# Substitutions in a minibinder against toxin RelE

The target is the bacterial toxin RelE.

Target sequence: MRIIAVKNLKEFWERHPQAKNSLKSWHDETKKANWNNTQDIKKRYIRADFLKNNRVIFDISGNRCRLVVEINYNFKIVFIKFIGTHKEYEEIDPEMINEY

Starting minibinder sequence: QSAAEAIKYGQLGGLDAQQEEGVKAFDKEMKFVMKTAKKYGKNKKQVRKVMKKHKKDFAQELGLKEEVIDILVDKYLAKQ

In silico complex, binder last:
């Protein structure tokens, strides 16, 4: 998959070093992945939540962080919409959030 | 002069170094998008639609304004 706005991950893990390895692992695995549907994601990321508009929520670093993405399966692109702590995630609507 | 006007009129001298880097990186992103479009049978209209839908995301990735993304997409697809 192609991942858009990798800067957001880097900025977050610089502020939260405990999440760095988990986010780098997610990034490296996702970059090599070829996801055609939500089941391909669920096989690797069993705790992922699937929302409307092709949004997916990943639990990162033992549920300390939430990563919200939007996926275009036709073009194999993963758009990062939000990365934050569990507390920060409680303040957003994951179906509507756009950090841009 | 805005980056959008410089790109529209072909004036590379109107861009700062960050904007020039973003324009070069745009070409890389469009190469991926066009390769994927060819592989999965997507046409130029579908490519334009995905780029327009997600231009805020591409603008942030590339460090460019959204209006510049629209211009770059139009110029790139006109050459295809």
């Amino acid at each position: 998959m192609r991942i858009i706005a990798v800067k957001n991950l880097k900025e977050f893990w610089e502020r939260h070093p405990q999440a760095k390895n988990s986010l780098k692992s997610w990034h490296d695995e996702t970059k090599k992945a070829n996801w055609n549907n939500t089941q391909d994601i669920k096989k690797r990321y069993i705790r992922a939540d699937f929302l409307k508009n092709n949004r997916v929520i990943f639990d990162i670093s033992g549920n300390r962080c939430r990563l919200v993405v939007e996926i275009n399966y036709n073009f194999k692109i993963v758009f990062i919409k939000f990365i934050g702590t569990h507390k920060e995630y409680e303040e957003i609507d994951p179906e509507m959030i756009n950090e841009y | 002069q805005s980056a959008a006007e410089a790109i529209k009129y072909g004036q590379l001298g109107g861009l700062d170094a960050q904007q020039e880097e973003g324009v070069k990186a745009f070409d890389k992103e469009m190469k991926f998008v066009m390769k994927t479009a060819k592989k999965y049978g997507k046409n130029k209209k579908q490519v334009r639609k995905v780029m327009k839908k997600h231009k805020k995301d591409f603008a942030q990735e590339l460090g460019l304004k959204e209006e510049v993304i629209d211009i770059l997409v139009d110029k790139y697809l006109a050459k295809q």

All structures and binding effects described here are computed predictions, and none has been measured.

## 1. Position 37

The first mutant has phenylalanine in place of Ala37, a helix 2 residue that just grazes the target's Phe75. Scoring this substitution suggests poorer binding to RelE. The mutant cannot be placed reliably on the target, so its contacts are unknown, though a bulky ring may not fit where a methyl group sits. The starting sequence remains the working design.

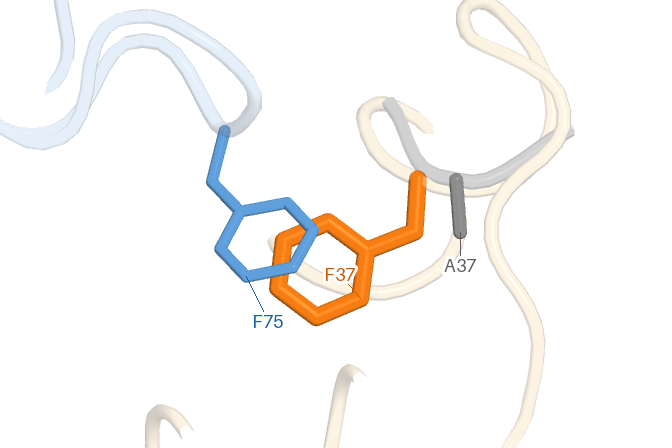
Phenylalanine in place of Ala37 near RelE Phe75, with the old side chain gray, the new one orange and the target residue blue. Throughout, dashed lines are the polar contacts of just the one model drawn; the text goes by what most predictions agree on, which may be fewer bonds.

## 2. Position 47

Lysine goes in place of Val47, which lies in helix 3 against the target's Phe75. Modeling suggests that the binder loses much of its affinity. No dependable bound structure emerges. A long, charged side chain is plausibly a poor replacement for a compact hydrophobic one beside an aromatic ring. Val47 stays.

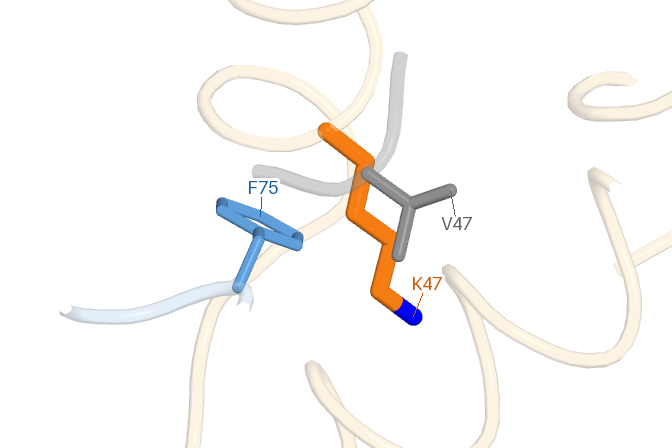
Lysine in place of Val47, shown with RelE Phe75.

## 3. Position 42

This mutant has tyrosine in place of Lys42, in the loop between helices 2 and 3, where the lysine rests against the target's Asn74 and Phe75. Its predicted association with RelE is favored over that of the working design.

Tyr42 keeps both contacts and adds a hydrogen bond to the backbone of Asn74. Elsewhere, binder Lys53 loses its salt bridge to target Glu70. A rigid ring with a hydrogen-bonding hydroxyl appears to suit this RelE loop well enough to outweigh that loss. Tyr42 is carried forward.

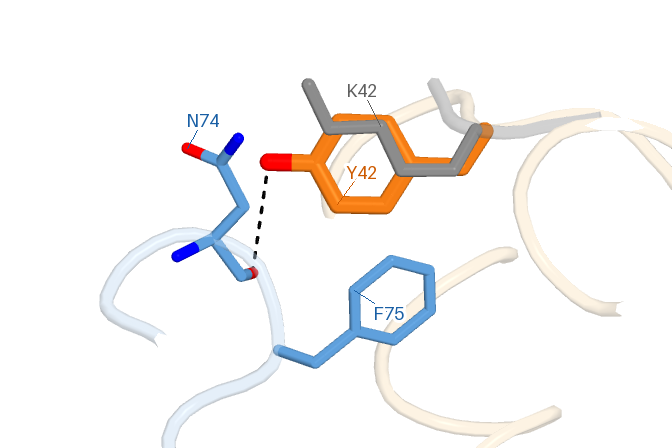
Tyrosine in place of Lys42, shown with RelE Asn74 and Phe75.

## 4. Position 61

Lysine goes in place of Glu61, a helix 3 residue that contacts the target's Ile4 and hydrogen-bonds to the backbone of its Ala5. The computed affinity roughly equals that of the working design. Lys61 lacks the hydrogen bond but lies against both Ile4 and Ala5, so packing by its long side chain may compensate. The working design keeps Glu61.

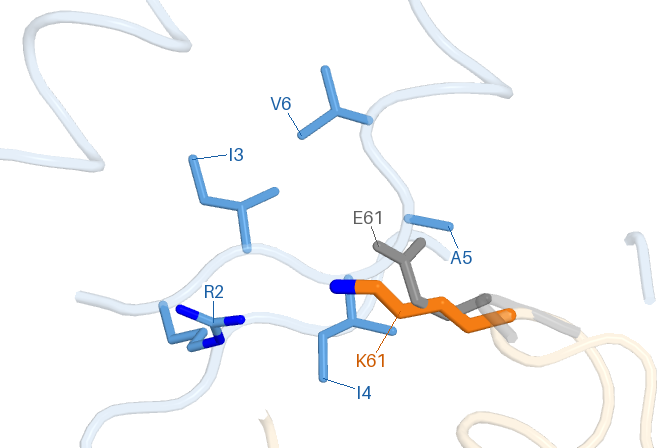
Lysine in place of Glu61, shown with RelE residues Arg2 through Val6.

## 5. Positions 32, 50 and 57

The mutant combines tyrosine in place of Phe32 in helix 2 with isoleucine in place of Val50 and glutamate in place of Asp57 in helix 3. On the target, Phe32 touches Arg2 and Val50 touches Phe75. Asp57 contacts RelE Phe79 and Tyr100, hydrogen-bonds to the latter and forms a salt bridge with RelE Lys81. Scoring the combination suggests weaker binding.

Tyr32 adds contact with target Ile77 and hydrogen bonds to the backbone of Phe75 and Lys76. Ile50 extends to target Asn72 and Phe79, while Glu57 keeps the salt bridge but loses Tyr100. The larger helix 3 side chains may fit less well despite the added contacts, although this mutant cannot separate the effects. None of the substitutions is kept.

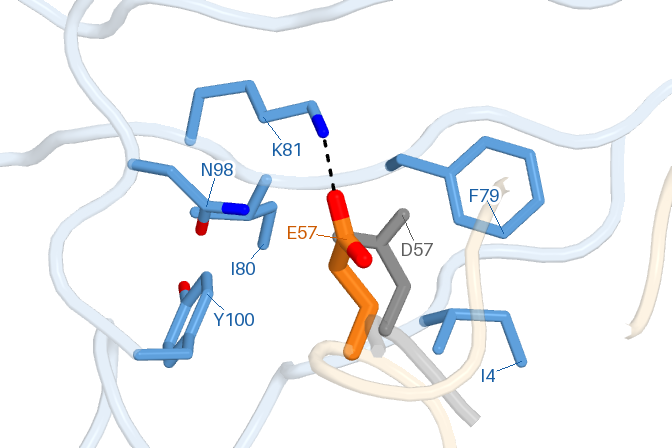
Glutamate in place of Asp57, with RelE residues including Phe79, Lys81 and Tyr100.

## 6. Positions 33, 47 and 56

Here alanine is in place of Val33 in helix 2, with tyrosine in place of Val47 and glutamine in place of Lys56 in helix 3. Both valines sit against the target's Phe75, and Lys56 brushes its Asn98. Modeling suggests a large loss of affinity. The bound arrangement is too uncertain to read. Shrinking one valine and enlarging the other could distort the surface that receives Phe75. The working design is unchanged.

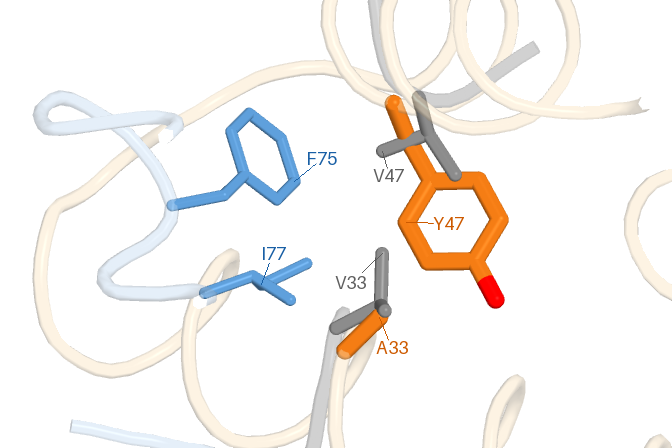
Alanine in place of Val33 and tyrosine in place of Val47, with RelE Phe75 and Ile77.

## 7. Positions 32, 47 and 61

The substitutions are glycine in place of Phe32, proline in place of Val47 and lysine in place of Glu61. On RelE, Phe32 meets Arg2, Val47 meets Phe75, and Glu61 meets Ile4 and Ala5. Predicted association is strongly disfavored relative to the working design.

There is no trustworthy model of the complex. Lys61 alone is about neutral, so suspicion falls on glycine and proline, which both tend to destabilize helices and here replace packing side chains. The mutant is dropped.

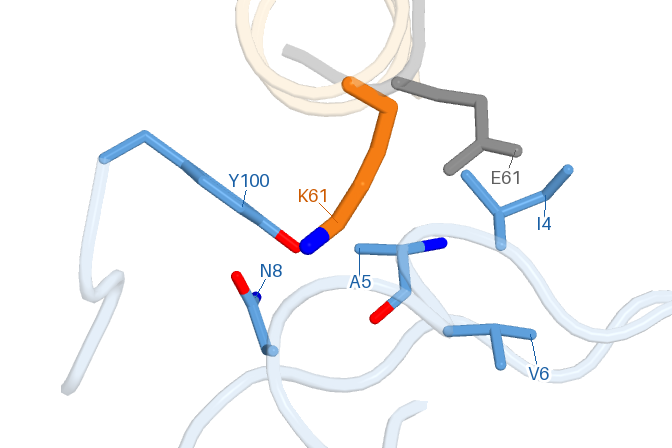
Lysine in place of Glu61, overlaid on the earlier design's pose, with RelE residues including Ile4, Ala5 and Val6.

## 8. Position 50

Isoleucine in place of Val50 now appears alone, at a helix 3 site touching the target's Phe75. Its expected affinity trails that of the working design. Ile50 retains Phe75 and also reaches target Asn72, so the contacts show no obvious defect. Space here may be too tight for anything larger than valine, which could also contribute to the result for mutant 5. Val50 stays.

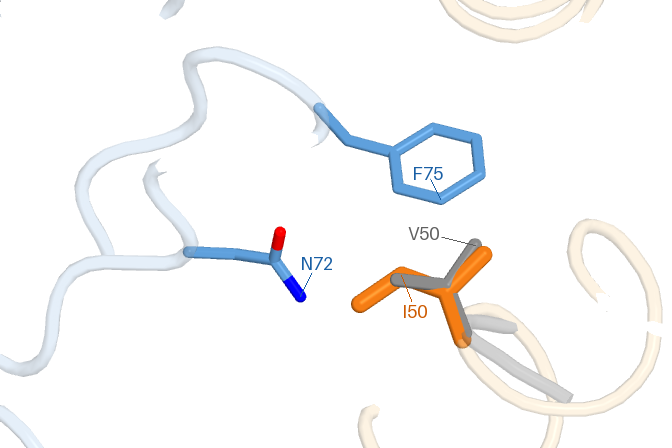
Isoleucine in place of Val50, shown with RelE Asn72 and Phe75.

## 9. Positions 37 and 61

This mutant pairs arginine in place of Ala37, at the edge of the target's Phe75, with lysine in place of Glu61, which contacts the target's Ile4 and Ala5. Scoring the pair suggests much poorer binding. No reliable placement is found. Given the near neutrality of Lys61 alone, Arg37 is the likelier cause, and together with mutant 1 it suggests that position 37 has little room. Neither substitution is kept.

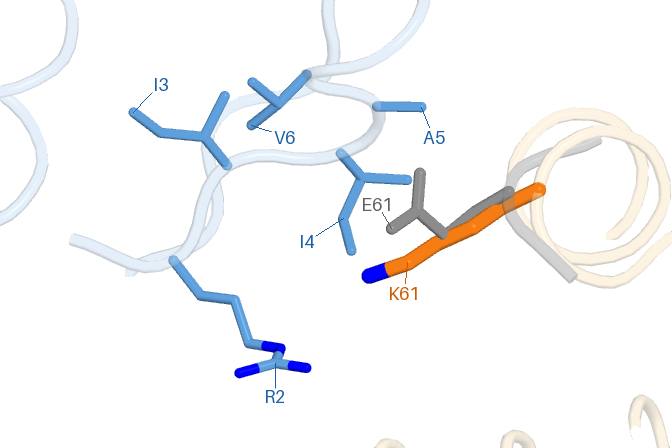
Lysine in place of Glu61, with the RelE segment from Arg2 to Val6.

## 10. Positions 40, 53 and 57

Phenylalanine goes in place of Tyr40 in helix 2, with methionine in place of Lys53 and valine in place of Asp57 in helix 3. On the target, Tyr40 leans on Lys76, Lys53 skims Glu70, and Asp57 engages Phe79, Lys81 and Tyr100. Modeling suggests that the binder loses affinity.

Phe40 only grazes target Asn74, and Met53 remains marginal. Val57 touches target Ile4 and Lys81 but cannot form the aspartate's salt bridge or hydrogen bond. Binder Glu61 also loses its contacts. The missing polar interactions probably cost more than new packing returns, and the working design stands.

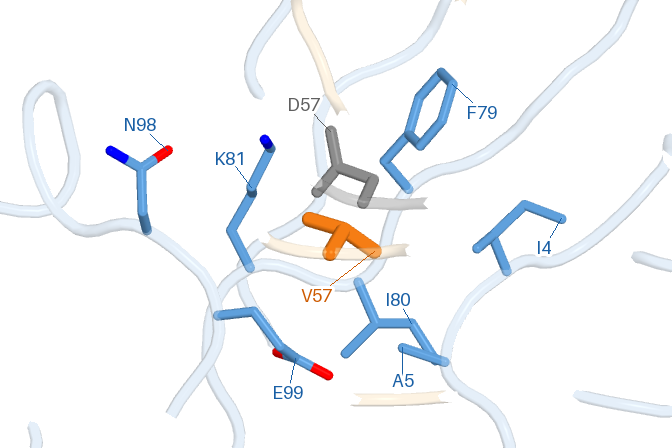
Valine in place of Asp57, with RelE residues including Ile4, Phe79 and Lys81.

## 11. Positions 29, 42 and 60

The mutant carries leucine in place of Glu29 in helix 2, histidine in place of Tyr42 in the loop and lysine in place of Gln60 in helix 3. On RelE, Glu29 forms a salt bridge with Arg2, Tyr42 holds Asn74 and Phe75, and Gln60 touches Tyr100. Computed association is heavily disfavored relative to the working design.

The new contacts cannot be assigned with confidence. Removing the previously helpful Tyr42 is a plausible cause, though it is not isolated here. Nothing is carried forward.

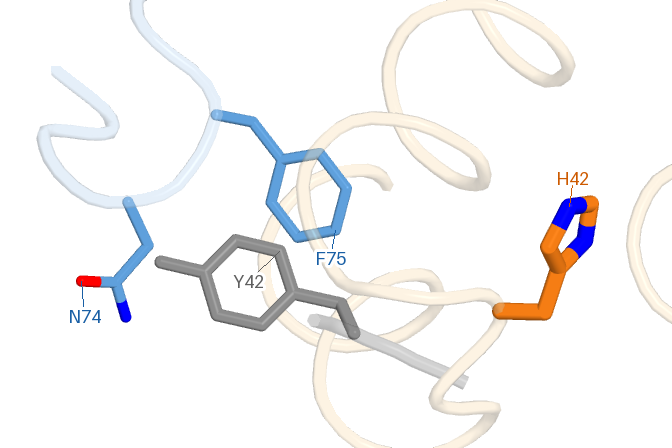
Histidine in place of Tyr42, overlaid on the earlier design's pose, with RelE Asn74 and Phe75.

## 12. Positions 29 and 32

Helix 2 receives isoleucine in place of Glu29 and tyrosine in place of Phe32. Both old residues engage the target's Arg2, the glutamate by a salt bridge and the phenylalanine by packing. The predicted affinity exceeds that of the working design.

Ile29 gives up the salt bridge and lightly touches target Arg2 and Ile4. Tyr32 lies against target Arg2 and Lys76 and hydrogen-bonds to the backbone of each. Its hydroxyl may anchor the helix while the ring preserves packing. Tyr32 also appears in the discarded mutant 5, however, so the credit belongs to the pair. Both join the working design.

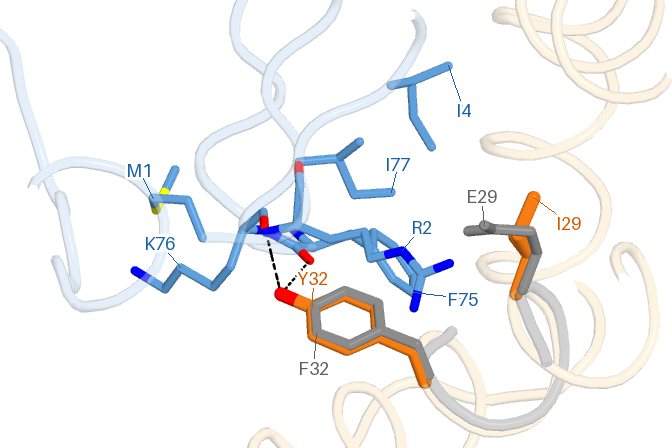
Tyrosine in place of Phe32 and isoleucine in place of Glu29, with RelE residues including Arg2, Ile4 and Lys76.

## 13. Positions 28, 36 and 60

This mutant has aspartate in place of Lys28 and valine in place of Thr36 in helix 2, plus lysine in place of Gln60 in helix 3. Lys28 has no lasting target contact, while Thr36 touches RelE Phe75 and Gln60 touches RelE Tyr100. Scoring these substitutions suggests better binding.

Asp28 forms a salt bridge with target Arg2, giving it an acidic partner again. Val36 offers Phe75 a fully nonpolar side chain of about threonine's size, and Lys60 stays against Tyr100. Charge pairing and hydrophobic packing may both help, but neither is tested alone. All three substitutions are carried forward.

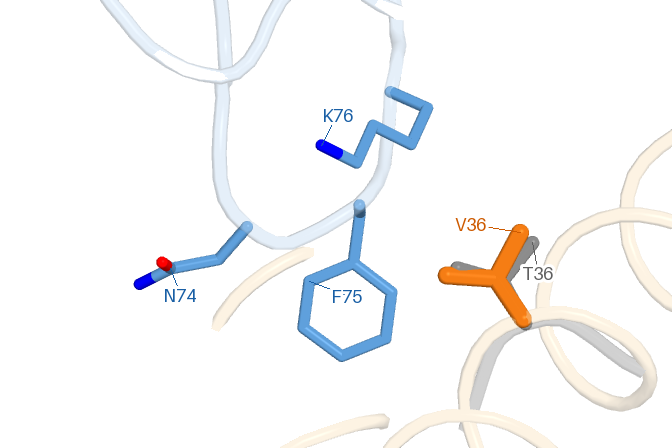
Valine in place of Thr36, shown with RelE Asn74, Phe75 and Lys76.

## 14. Positions 43, 50 and 71

Serine goes in place of Asn43 in the loop, asparagine in place of Val50 in helix 3 and glutamine in place of Ile71 in helix 4. Of the old residues, only Val50 consistently touches RelE, at Phe75. Modeling suggests a drop in affinity.

Asn50 keeps that contact and hydrogen-bonds to target Asn72, while Ser43 and Gln71 stay off the interface. A slightly larger, polar side chain may fit poorly beside Phe75, though Gln71 could also disturb the binder's fold. The mutant is set aside.

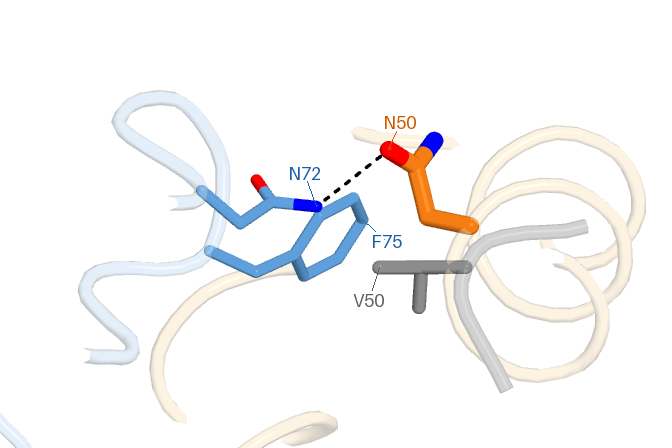
Asparagine in place of Val50, shown with RelE Asn72 and Phe75.

## 15. Position 6

Leucine goes in place of Ala6, a helix 1 residue with no persistent contact with RelE. Predicted association is on par with the working design. Leu6 is likewise away from the target, which probably explains why it matters so little. Ala6 stays.

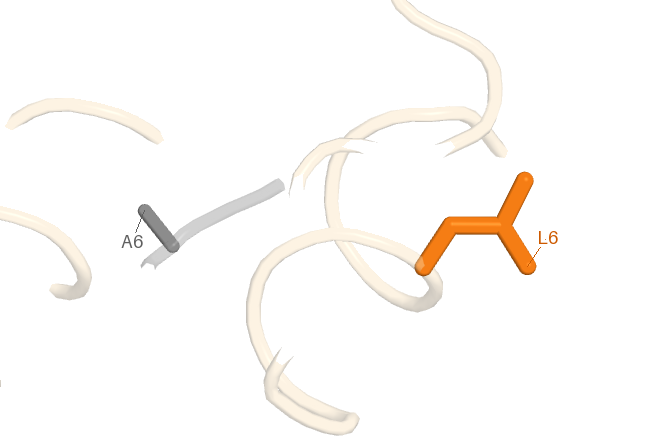
Leucine in place of Ala6, with the old binder overlaid on the new pose and no RelE residue near enough to draw.

## 16. Positions 28, 32 and 46

The substitutions are glutamate in place of Asp28, glutamate in place of Tyr32 and, in helix 3, leucine in place of Gln46. On the target, Asp28 pairs with Arg2, Tyr32 grips Arg2 and Lys76, and Gln46 brushes Phe75. The computed affinity falls far behind that of the working design.

Glu28 disengages, Glu32 takes over the Arg2 salt bridge, and Leu46 settles against Phe75. The backbone hydrogen bonds made by Tyr32 vanish, binder Tyr40 leaves target Lys76, and binder Tyr42 bonds to the side chain of target Asn74 instead of its backbone. A relocated salt bridge seems unable to replace the aromatic packing and backbone bonds. The working design is retained.

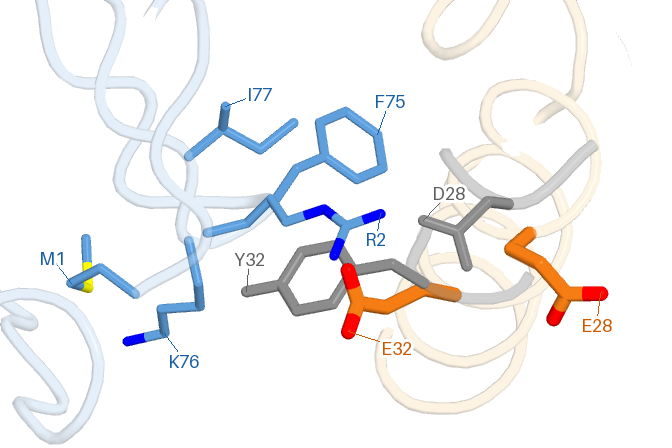
Glutamate in place of both Tyr32 and Asp28, with RelE residues including Arg2, Phe75 and Lys76.

## 17. Position 18

Aspartate goes in place of Gln18, a helix 2 residue that makes no regular contact with RelE. Scoring this substitution suggests far weaker binding.

Asp18 touches target Lys7 and hydrogen-bonds to the target backbone at Val6 and Lys7, while binder Glu61 loses its bond to target Ala5. The binder may shift to a less favorable position, but the contacts alone do not explain so large an effect. Gln18 stays.

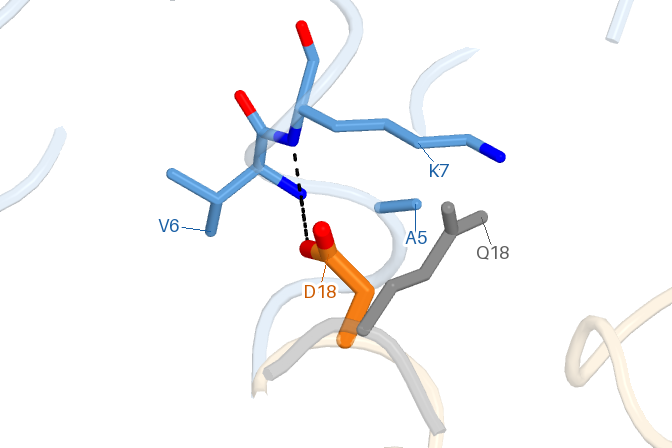
Aspartate in place of Gln18, with the old binder overlaid on the new pose, beside RelE Ala5, Val6 and Lys7.

## The final design and what RelE wants

The best design overall is mutant 13, which differs from the start by Asp28, Ile29, Tyr32, Val36, Tyr42 and Lys60. It is predicted to bind far better than the starting design, and its interface is modeled with confidence.

Final sequence: QSAAEAIKYGQLGGLDAQQEEGVKAFDDIMKYVMKVAKKYGYNKKQVRKVMKKHKKDFAKELGLKEEVIDILVDKYLAKQ

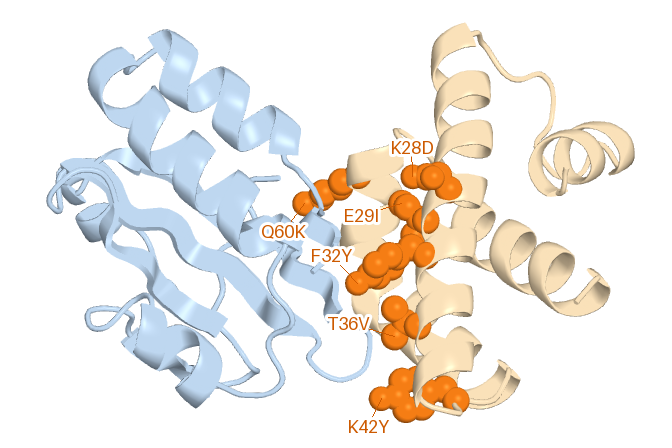
The whole final complex, with RelE pale blue, the binder pale orange and the side chains that differ from the start as orange spheres.

The predictions favor a close hydrophobic fit around RelE Phe75, built from binder valines at 33, 36, 47 and 50, with a small alanine at 37. They also favor tyrosines that combine packing with hydrogen bonds to the target backbone: Tyr42 at RelE Asn74, and Tyr32 at RelE Arg2 and Lys76. Binder Tyr40 adds packing against Lys76.

Along the target's strands, the favored design sets Ile29, His54 and Phe58 against the patch formed by RelE Ile4 and Phe79. Short acidic side chains meet the nearby positive charges, Asp28 pairing with RelE Arg2 and Asp57 with RelE Lys81. Binder Lys60 rests on RelE Tyr100, and position 61 accepts glutamate or lysine about equally.

The predictions argue against bulk at 37, lysine at 47, enlarging Val50 and aspartate at 18. Less directly, the combined mutants warn against removing the interface tyrosines, replacing Asp57, or putting glycine or proline in the contact helices. Added contacts alone are a poor guide, since several mutants gain them and still lose predicted affinity.